Interviewer: The target is a bacterial helix-turn-helix domain-containing protein: MEIKDIIKHIHCYMELQNNAERITQEDMAKRIGISKRAYSEYYRGNNKPLGMKVLLRMLNKLTNDEIIKIVRMWQEDETRGRKREKKEKII

The starting binder is a nanobody, numbered sequentially along its chain: QVQLQESGGGLVQAGGSLRLSCAVSGITSDDYMSYWYRQAPGKQRELVAIITETGFAAYADSAKGRFTISRDNTKNTVYLQMDNLKPEDTAVYYCNADDDDPEYWGQGTQVTVSS

A model of the two together, with the target as the first chain:
Amino acid sequence: MEIKDIIKHIHCYMELQNNAERITQEDMAKRIGISKRAYSEYYRGNNKPLGMKVLLRMLNKLTNDEIIKIVRMWQEDETRGRKREKKEKII
Amino acid sequence: QVQLQESGGGLVQAGGSLRLSCAVSGITSDDYMSYWYRQAPGKQRELVAIITETGFAAYADSAKGRFTISRDNTKNTVYLQMDNLKPEDTAVYYCNADDDDPEYWGQGTQVTVSS
Repeated sequence: MEIKDIIKHIHCYMELQNNAERITQEDMAKRIGISKRAYSEYYRGNNKPLGMKVLLRMLNKLTNDEIIKIVRMWQEDETRGRKREKKEKII
Repeated sequence: QVQLQESGGGLVQAGGSLRLSCAVSGITSDDYMSYWYRQAPGKQRELVAIITETGFAAYADSAKGRFTISRDNTKNTVYLQMDNLKPEDTAVYYCNADDDDPEYWGQGTQVTVSS
């Protein structure tokens, strides 16, 4: 599981909460207090490690059950060695 | 030019199952997110399920445990498997595909669940 996957998972959960309205990357960036460019880089996987403050802002948009799911998915992925297929492009 | 084509709707008895399909064409990458929505007469449209390009799926409470969204990137097709259908699932179901630019919508397919 990569950082971009977490970003997309949180994005999905927030859209499920949003009364059937889409949340664009620009809108998401505004909600979590970062630039659209920074969010797009996280979303596409073109980024450095996610900052703790940004992560907490994102988690605070979710329900308790959604937070637990994300944290447990990370734990499961780490148990499997995180690199199960080496799908990370070296490029 | 992006096109979405929905299929698989119909009439089914309560407790039954249907599998909806949404064929996506004209998109040159597979990194788009895909959505299923539904709208019953006199109600607001509601989001039912989302799937990411890697296959992570999330569901509205009304769909959890009964519906499964999936995708086949080799066919550019998104599916919604609906099991244990109830009369309140009666609606027009719409698929949608979006990355961060123009939204693309299907025409809708009617699902009718009789008691």

Where do they meet?

Designer: On a mostly helical surface. Target C12, Y13 and L16 form a hydrophobic patch, with charged residues including D5, K8, E15, R22 and R44 around it. Every structure and effect on binding described here is computed, not measured.

Interviewer: The first variant makes two CDR2 substitutions, F56Y and Y59H. Binder F56 rests against target H9, Y13 and M73, while Y59 grazes target L16. What happens?

Designer: Predicted binding is weaker than for the parent, meaning the best design so far. No reliable pose emerges. The added hydroxyl at 56 may suit its surroundings poorly, but either substitution could be responsible.

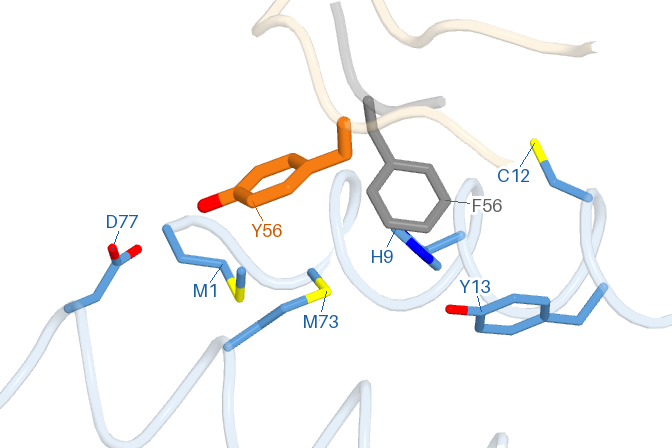
F56Y near target H9, Y13 and M73, with the old side chain gray, the new one orange and target residues blue. Here and below, any dashes link polar atoms that lie close in one sampled model; the text follows the consensus of the predictions, so the two can differ.

Interviewer: What about Y35W with I50Y? In CDR1, Y35 hydrogen-bonds to target E15 and touches R22; in CDR2, I50 contacts target C12 and L16.

Designer: The predicted effect is negative. The pose is uncertain, so crowding by the two larger side chains is only a guess.

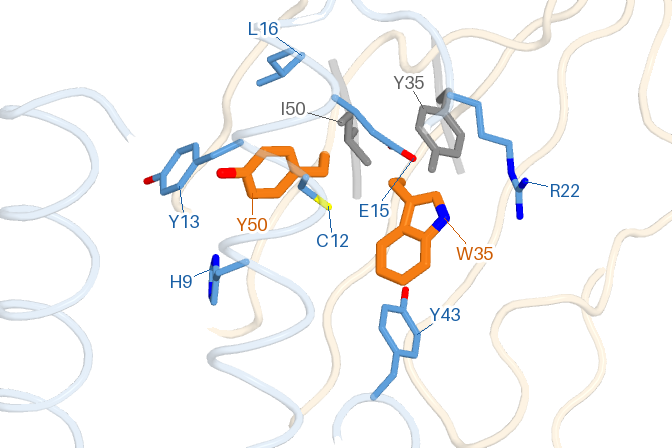
Y35W and I50Y with target C12, E15, L16 and R22.

Interviewer: Suppose F56Y is paired with M33I, where the CDR1 methionine touches target C12 and Y43?

Designer: Predicted affinity decreases sharply, with no dependable pose to explain it. Both variants containing F56Y fare poorly, which casts suspicion on it without isolating it.

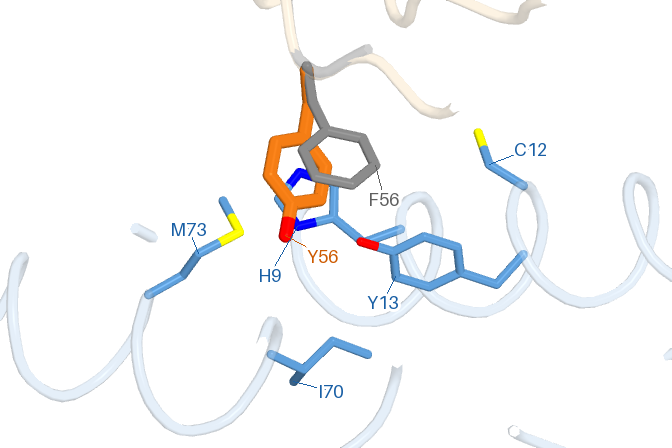
F56Y laid onto the parent's pose, beside target H9, Y13 and M73.

Interviewer: And A58L with E103D? A58 in CDR2 touches target Y13, and E103 in CDR3 only brushes target R22.

Designer: Predicted affinity increases, and this becomes the parent. Binder L58 spans target C12, Y13 and L16, while D103 makes no lasting contact. Some contacts elsewhere drop away, including binder I50's with target L16. Leucine's fuller coverage of the hydrophobic patch is a plausible reason, though the gain belongs to the pair.

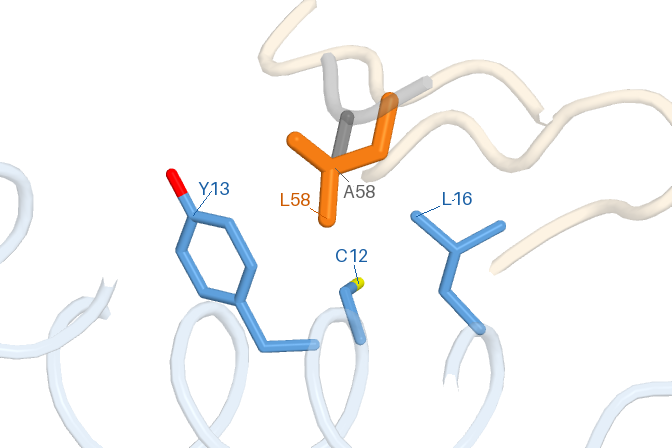
A58L with target C12, Y13 and L16.

Interviewer: What if that leucine is shortened by L58V, while F56Q replaces the ring against target H9, Y13 and M73?

Designer: That is expected to reduce affinity. Binder Q56 hydrogen-bonds to target H9 and still touches M73, but loses Y13. Binder V58 keeps the patch contacts here, so the missing aromatic packing may be the greater cost.

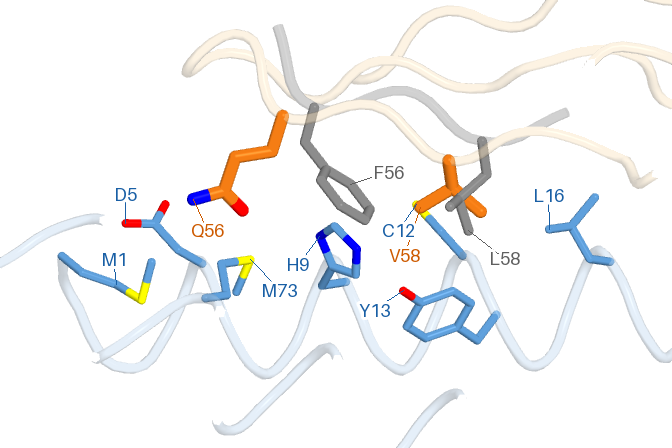
F56Q and L58V with target H9, Y13, L16 and M73.

Interviewer: How does M33I fare with P102Q? Binder M33 now touches target K8, H11, C12 and Y43, and P102 in CDR3 touches target T24.

Designer: The predicted effect is positive, and both carry forward. Binder I33 keeps only target K8 and C12, and Q102 has no stable partner. However, binder D98 regains packing against target R22, and D100 its hydrogen bond to target Q25. Perhaps CDR3 settles better without proline. Isoleucine at 33 is evidently acceptable in this setting.

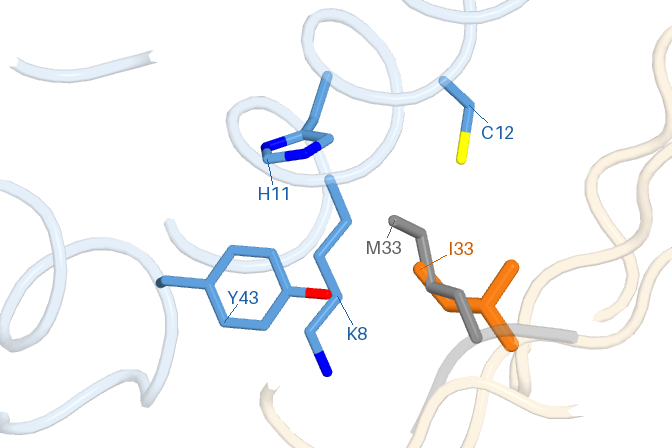
M33I with target K8, H11, C12 and Y43.

Interviewer: Consider F56L with L58W. Binder F56 lies against target H9, Y13 and M73, and L58 against target C12 and Y13.

Designer: Predicted binding is much weaker, and no trustworthy pose results. Possibly leucine cannot replace the ring at 56, or tryptophan overfills the space at 58.

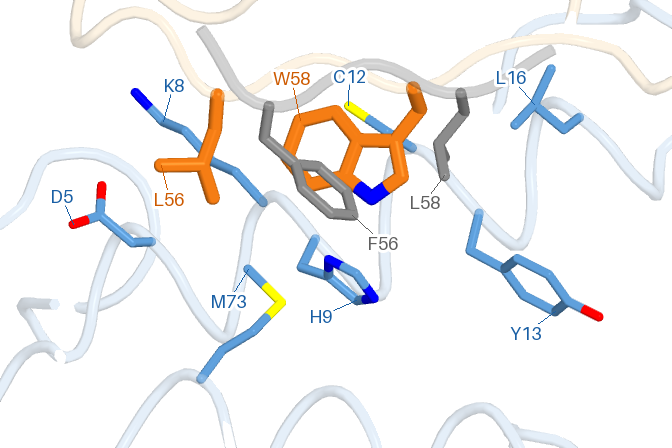
F56L and L58W with target H9, C12, Y13 and M73.

Interviewer: What does D100H do alone? That CDR3 aspartate hydrogen-bonds to target Q25 and forms a salt bridge with R44.

Designer: Predicted affinity is essentially unchanged, so the parent stays. Histidine keeps the hydrogen bond and leans against target Y43 and R44, while binder D31 gains a salt bridge to target K8. These contacts may offset the lost charge pair.

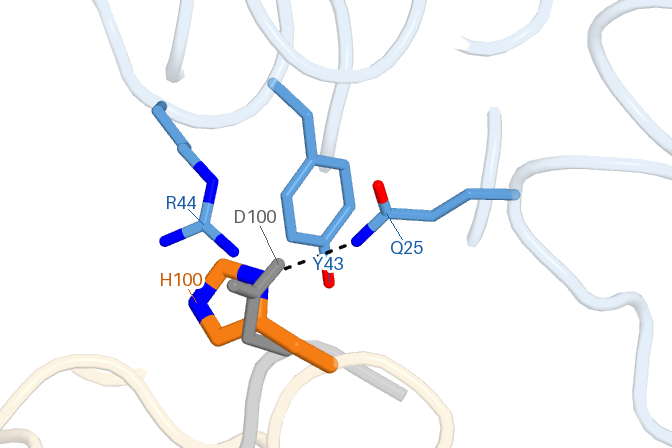
D100H with target Q25, Y43 and R44.

Interviewer: And lengthening that aspartate with D100E, alongside D101Y? Binder D101 touches target T24 and Q25, hydrogen-bonding to the latter's backbone.

Designer: The predicted effect is strongly negative. Binder E100 pairs with target K8 instead of R44, and Y101 moves onto target R44, giving up its hydrogen bond. Binder D98 also stops packing against target R22. The larger side chains may displace the loop.

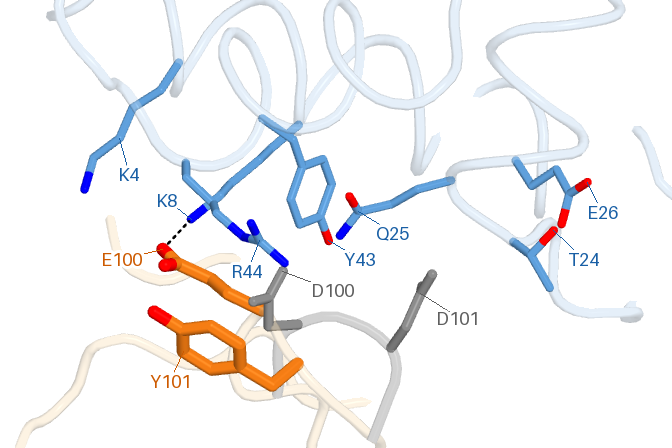
D100E and D101Y with target K8, T24, Q25 and R44.

Interviewer: What of Y35I with D98E? Binder Y35 hydrogen-bonds to target E15 and R22, and D98 in CDR3 forms a salt bridge with the same arginine.

Designer: Together they are expected to reduce affinity. Binder I35 hardly reaches target E15. Binder E98 hydrogen-bonds to target Y43 and still touches R22, but without the salt bridge. Dismantling this polar network probably explains the loss.

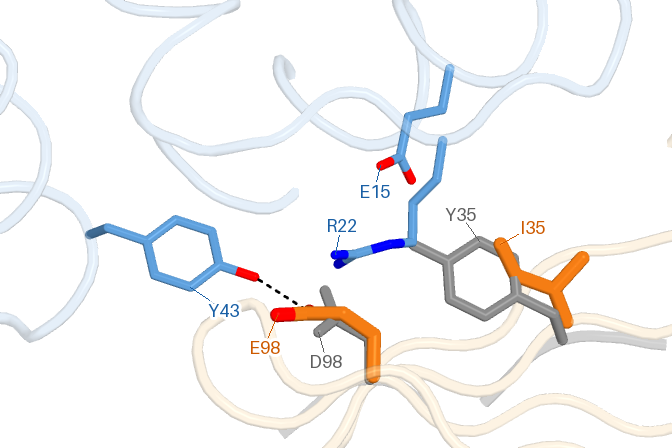
Y35I and D98E with target E15, R22 and Y43.

Interviewer: Another variant changes that aspartate by D98T and adds E53D. In CDR2, E53 packs and pairs with target K8, close to the target's acidic D5.

Designer: Predicted affinity decreases. Binder D53 keeps the salt bridge and the like-charged neighbour but loses the packing. Binder T98 offers target R22 a hydrogen bond in place of a salt bridge. Either loss could matter.

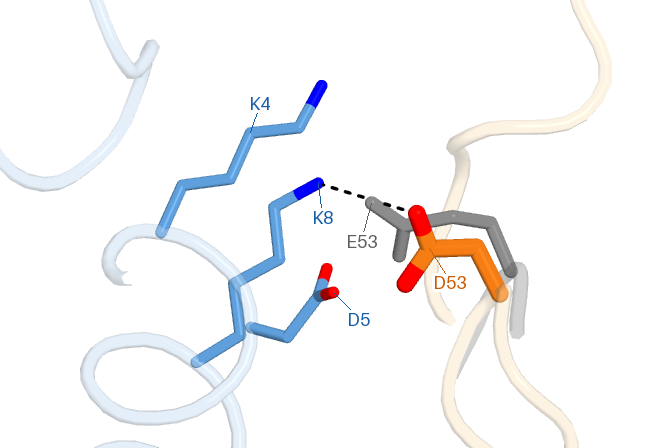
E53D with target K4, D5 and K8.

Interviewer: What about E53R alone, reversing the charge beside target D5 and K8?

Designer: It is expected to enhance affinity, and it joins the parent. Arginine forms salt bridges with target E2 and D5, despite lying near K4. Binder D31 now pairs with that lysine, and binder T52 hydrogen-bonds to target H9. Turning repulsion from D5 into attraction likely helps, something aspartate cannot do.

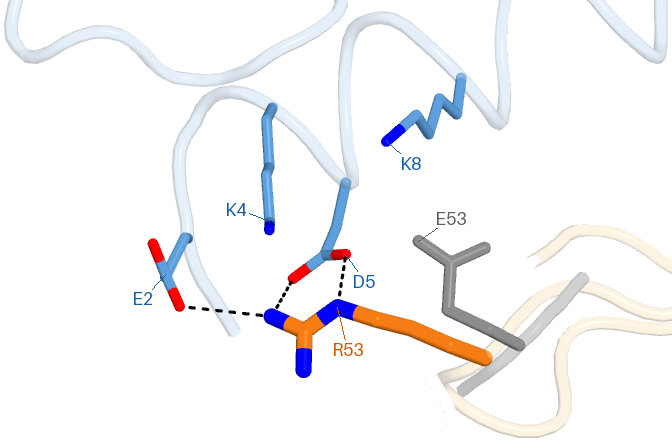
E53R with target E2, K4, D5 and K8.

Interviewer: And L58V by itself, where leucine covers target C12, Y13 and L16?

Designer: Predicted binding is weaker. Valine touches only target Y13, as alanine does, suggesting that reach matters. Valine covers more of the patch in the F56Q variant, so that explanation is tentative, but this comparison isolates a preference for leucine.

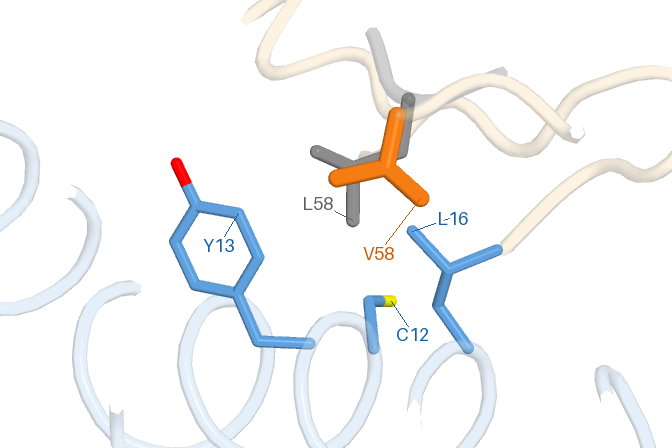
L58V with target C12, Y13 and L16.

Interviewer: How about L58M at that patch, with D100L? Binder D100 now pairs with target K8, touches Y43 and R44, and makes backbone hydrogen bonds to Q25 and R44.

Designer: This pair has a negative predicted effect. Methionine retains all the patch contacts, whereas binder L100 loses the links to target K8 and Q25. Since histidine is tolerated at 100 in an earlier parent, polarity may matter more than charge, though methionine could also contribute.

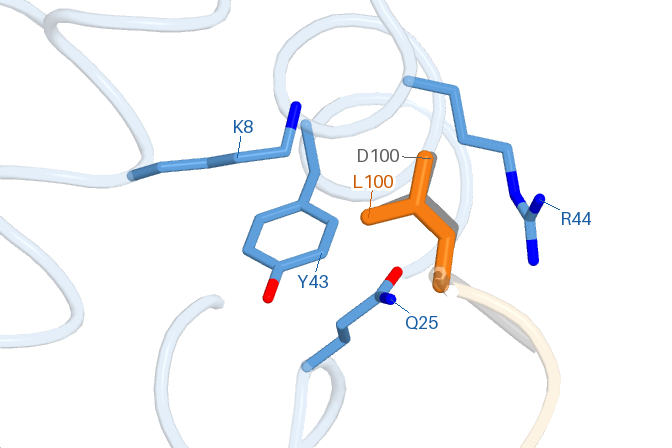
D100L with target K8, Q25, Y43 and R44.

Interviewer: What happens with Y35S and Y59E? Binder Y35 still engages target E15 and R22, and Y59 skims target L16.

Designer: Predicted affinity decreases greatly. There is no reliable pose to interpret, but serine is probably too short to replace tyrosine's packing and hydrogen bonds. A charge near the hydrophobic patch may also hurt.

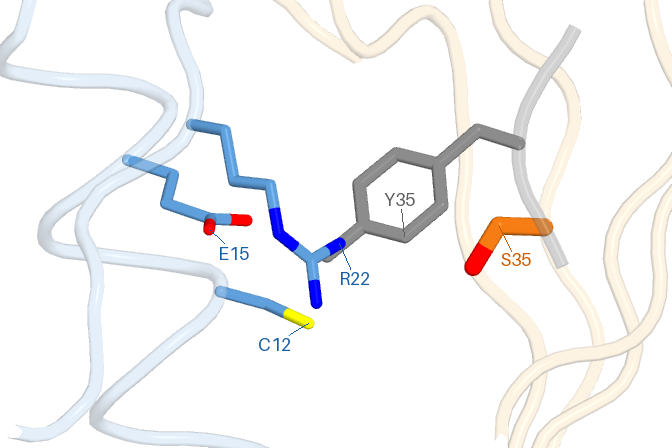
Y35S with target C12, E15 and R22.

Interviewer: And D98Y with D103W? Both CDR3 aspartates form salt bridges with target R22.

Designer: Weaker binding is predicted. Binder Y98 turns to target Q25 and Y43, while W103 lies against target R22. These contacts, and a new salt bridge from binder D101 to target K36, apparently cannot compensate for removing the arginine's acidic partners.

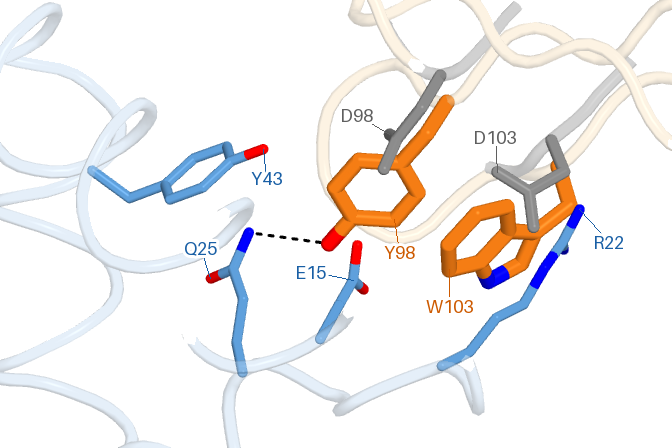
D98Y and D103W with target R22, Q25 and Y43.

Interviewer: Which design is best overall?

Designer: The one carrying M33I, E53R, A58L, P102Q and E103D: QVQLQESGGGLVQAGGSLRLSCAVSGITSDDYISYWYRQAPGKQRELVAIITRTGFALYADSAKGRFTISRDNTKNTVYLQMDNLKPEDTAVYYCNADDDDQDYWGQGTQVTVSS

Its predicted binding is much stronger than the starting design's, with moderate confidence in the modelled interface.

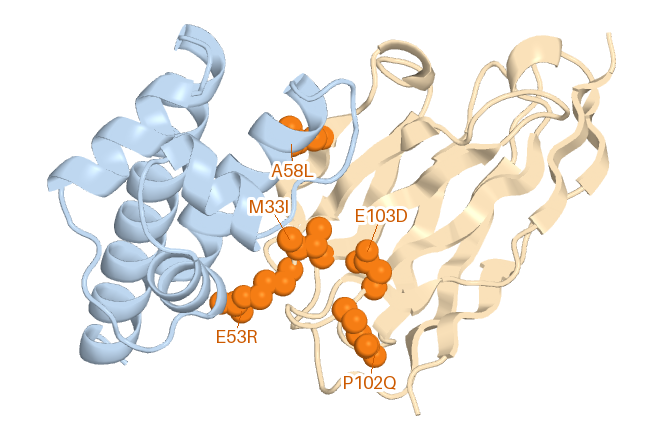
The final complex, with the target pale blue, the binder pale orange and the substituted side chains as orange spheres.

Interviewer: So what does this target want from a binder?

Designer: The predictions favor a hydrophobic centre, with leucine at binder position 58 over target C12, Y13 and L16, and phenylalanine at 56 against target H9, Y13 and M73. Around it, they favor arginine at 53 for target E2 and D5, tyrosine at 35 for target E15 and R22, and aspartates at 98 and 103 for that same arginine. Near target Q25 and R44, they favor aspartate or histidine at 100 and aspartate at 101.

They disfavor shortening binder L58, replacing F56 or Y35, and putting bulky hydrophobic residues in place of the CDR3 aspartates. Only positions 53, 58 and 100 have evidence from single substitutions; the other preferences are inferred from pairs.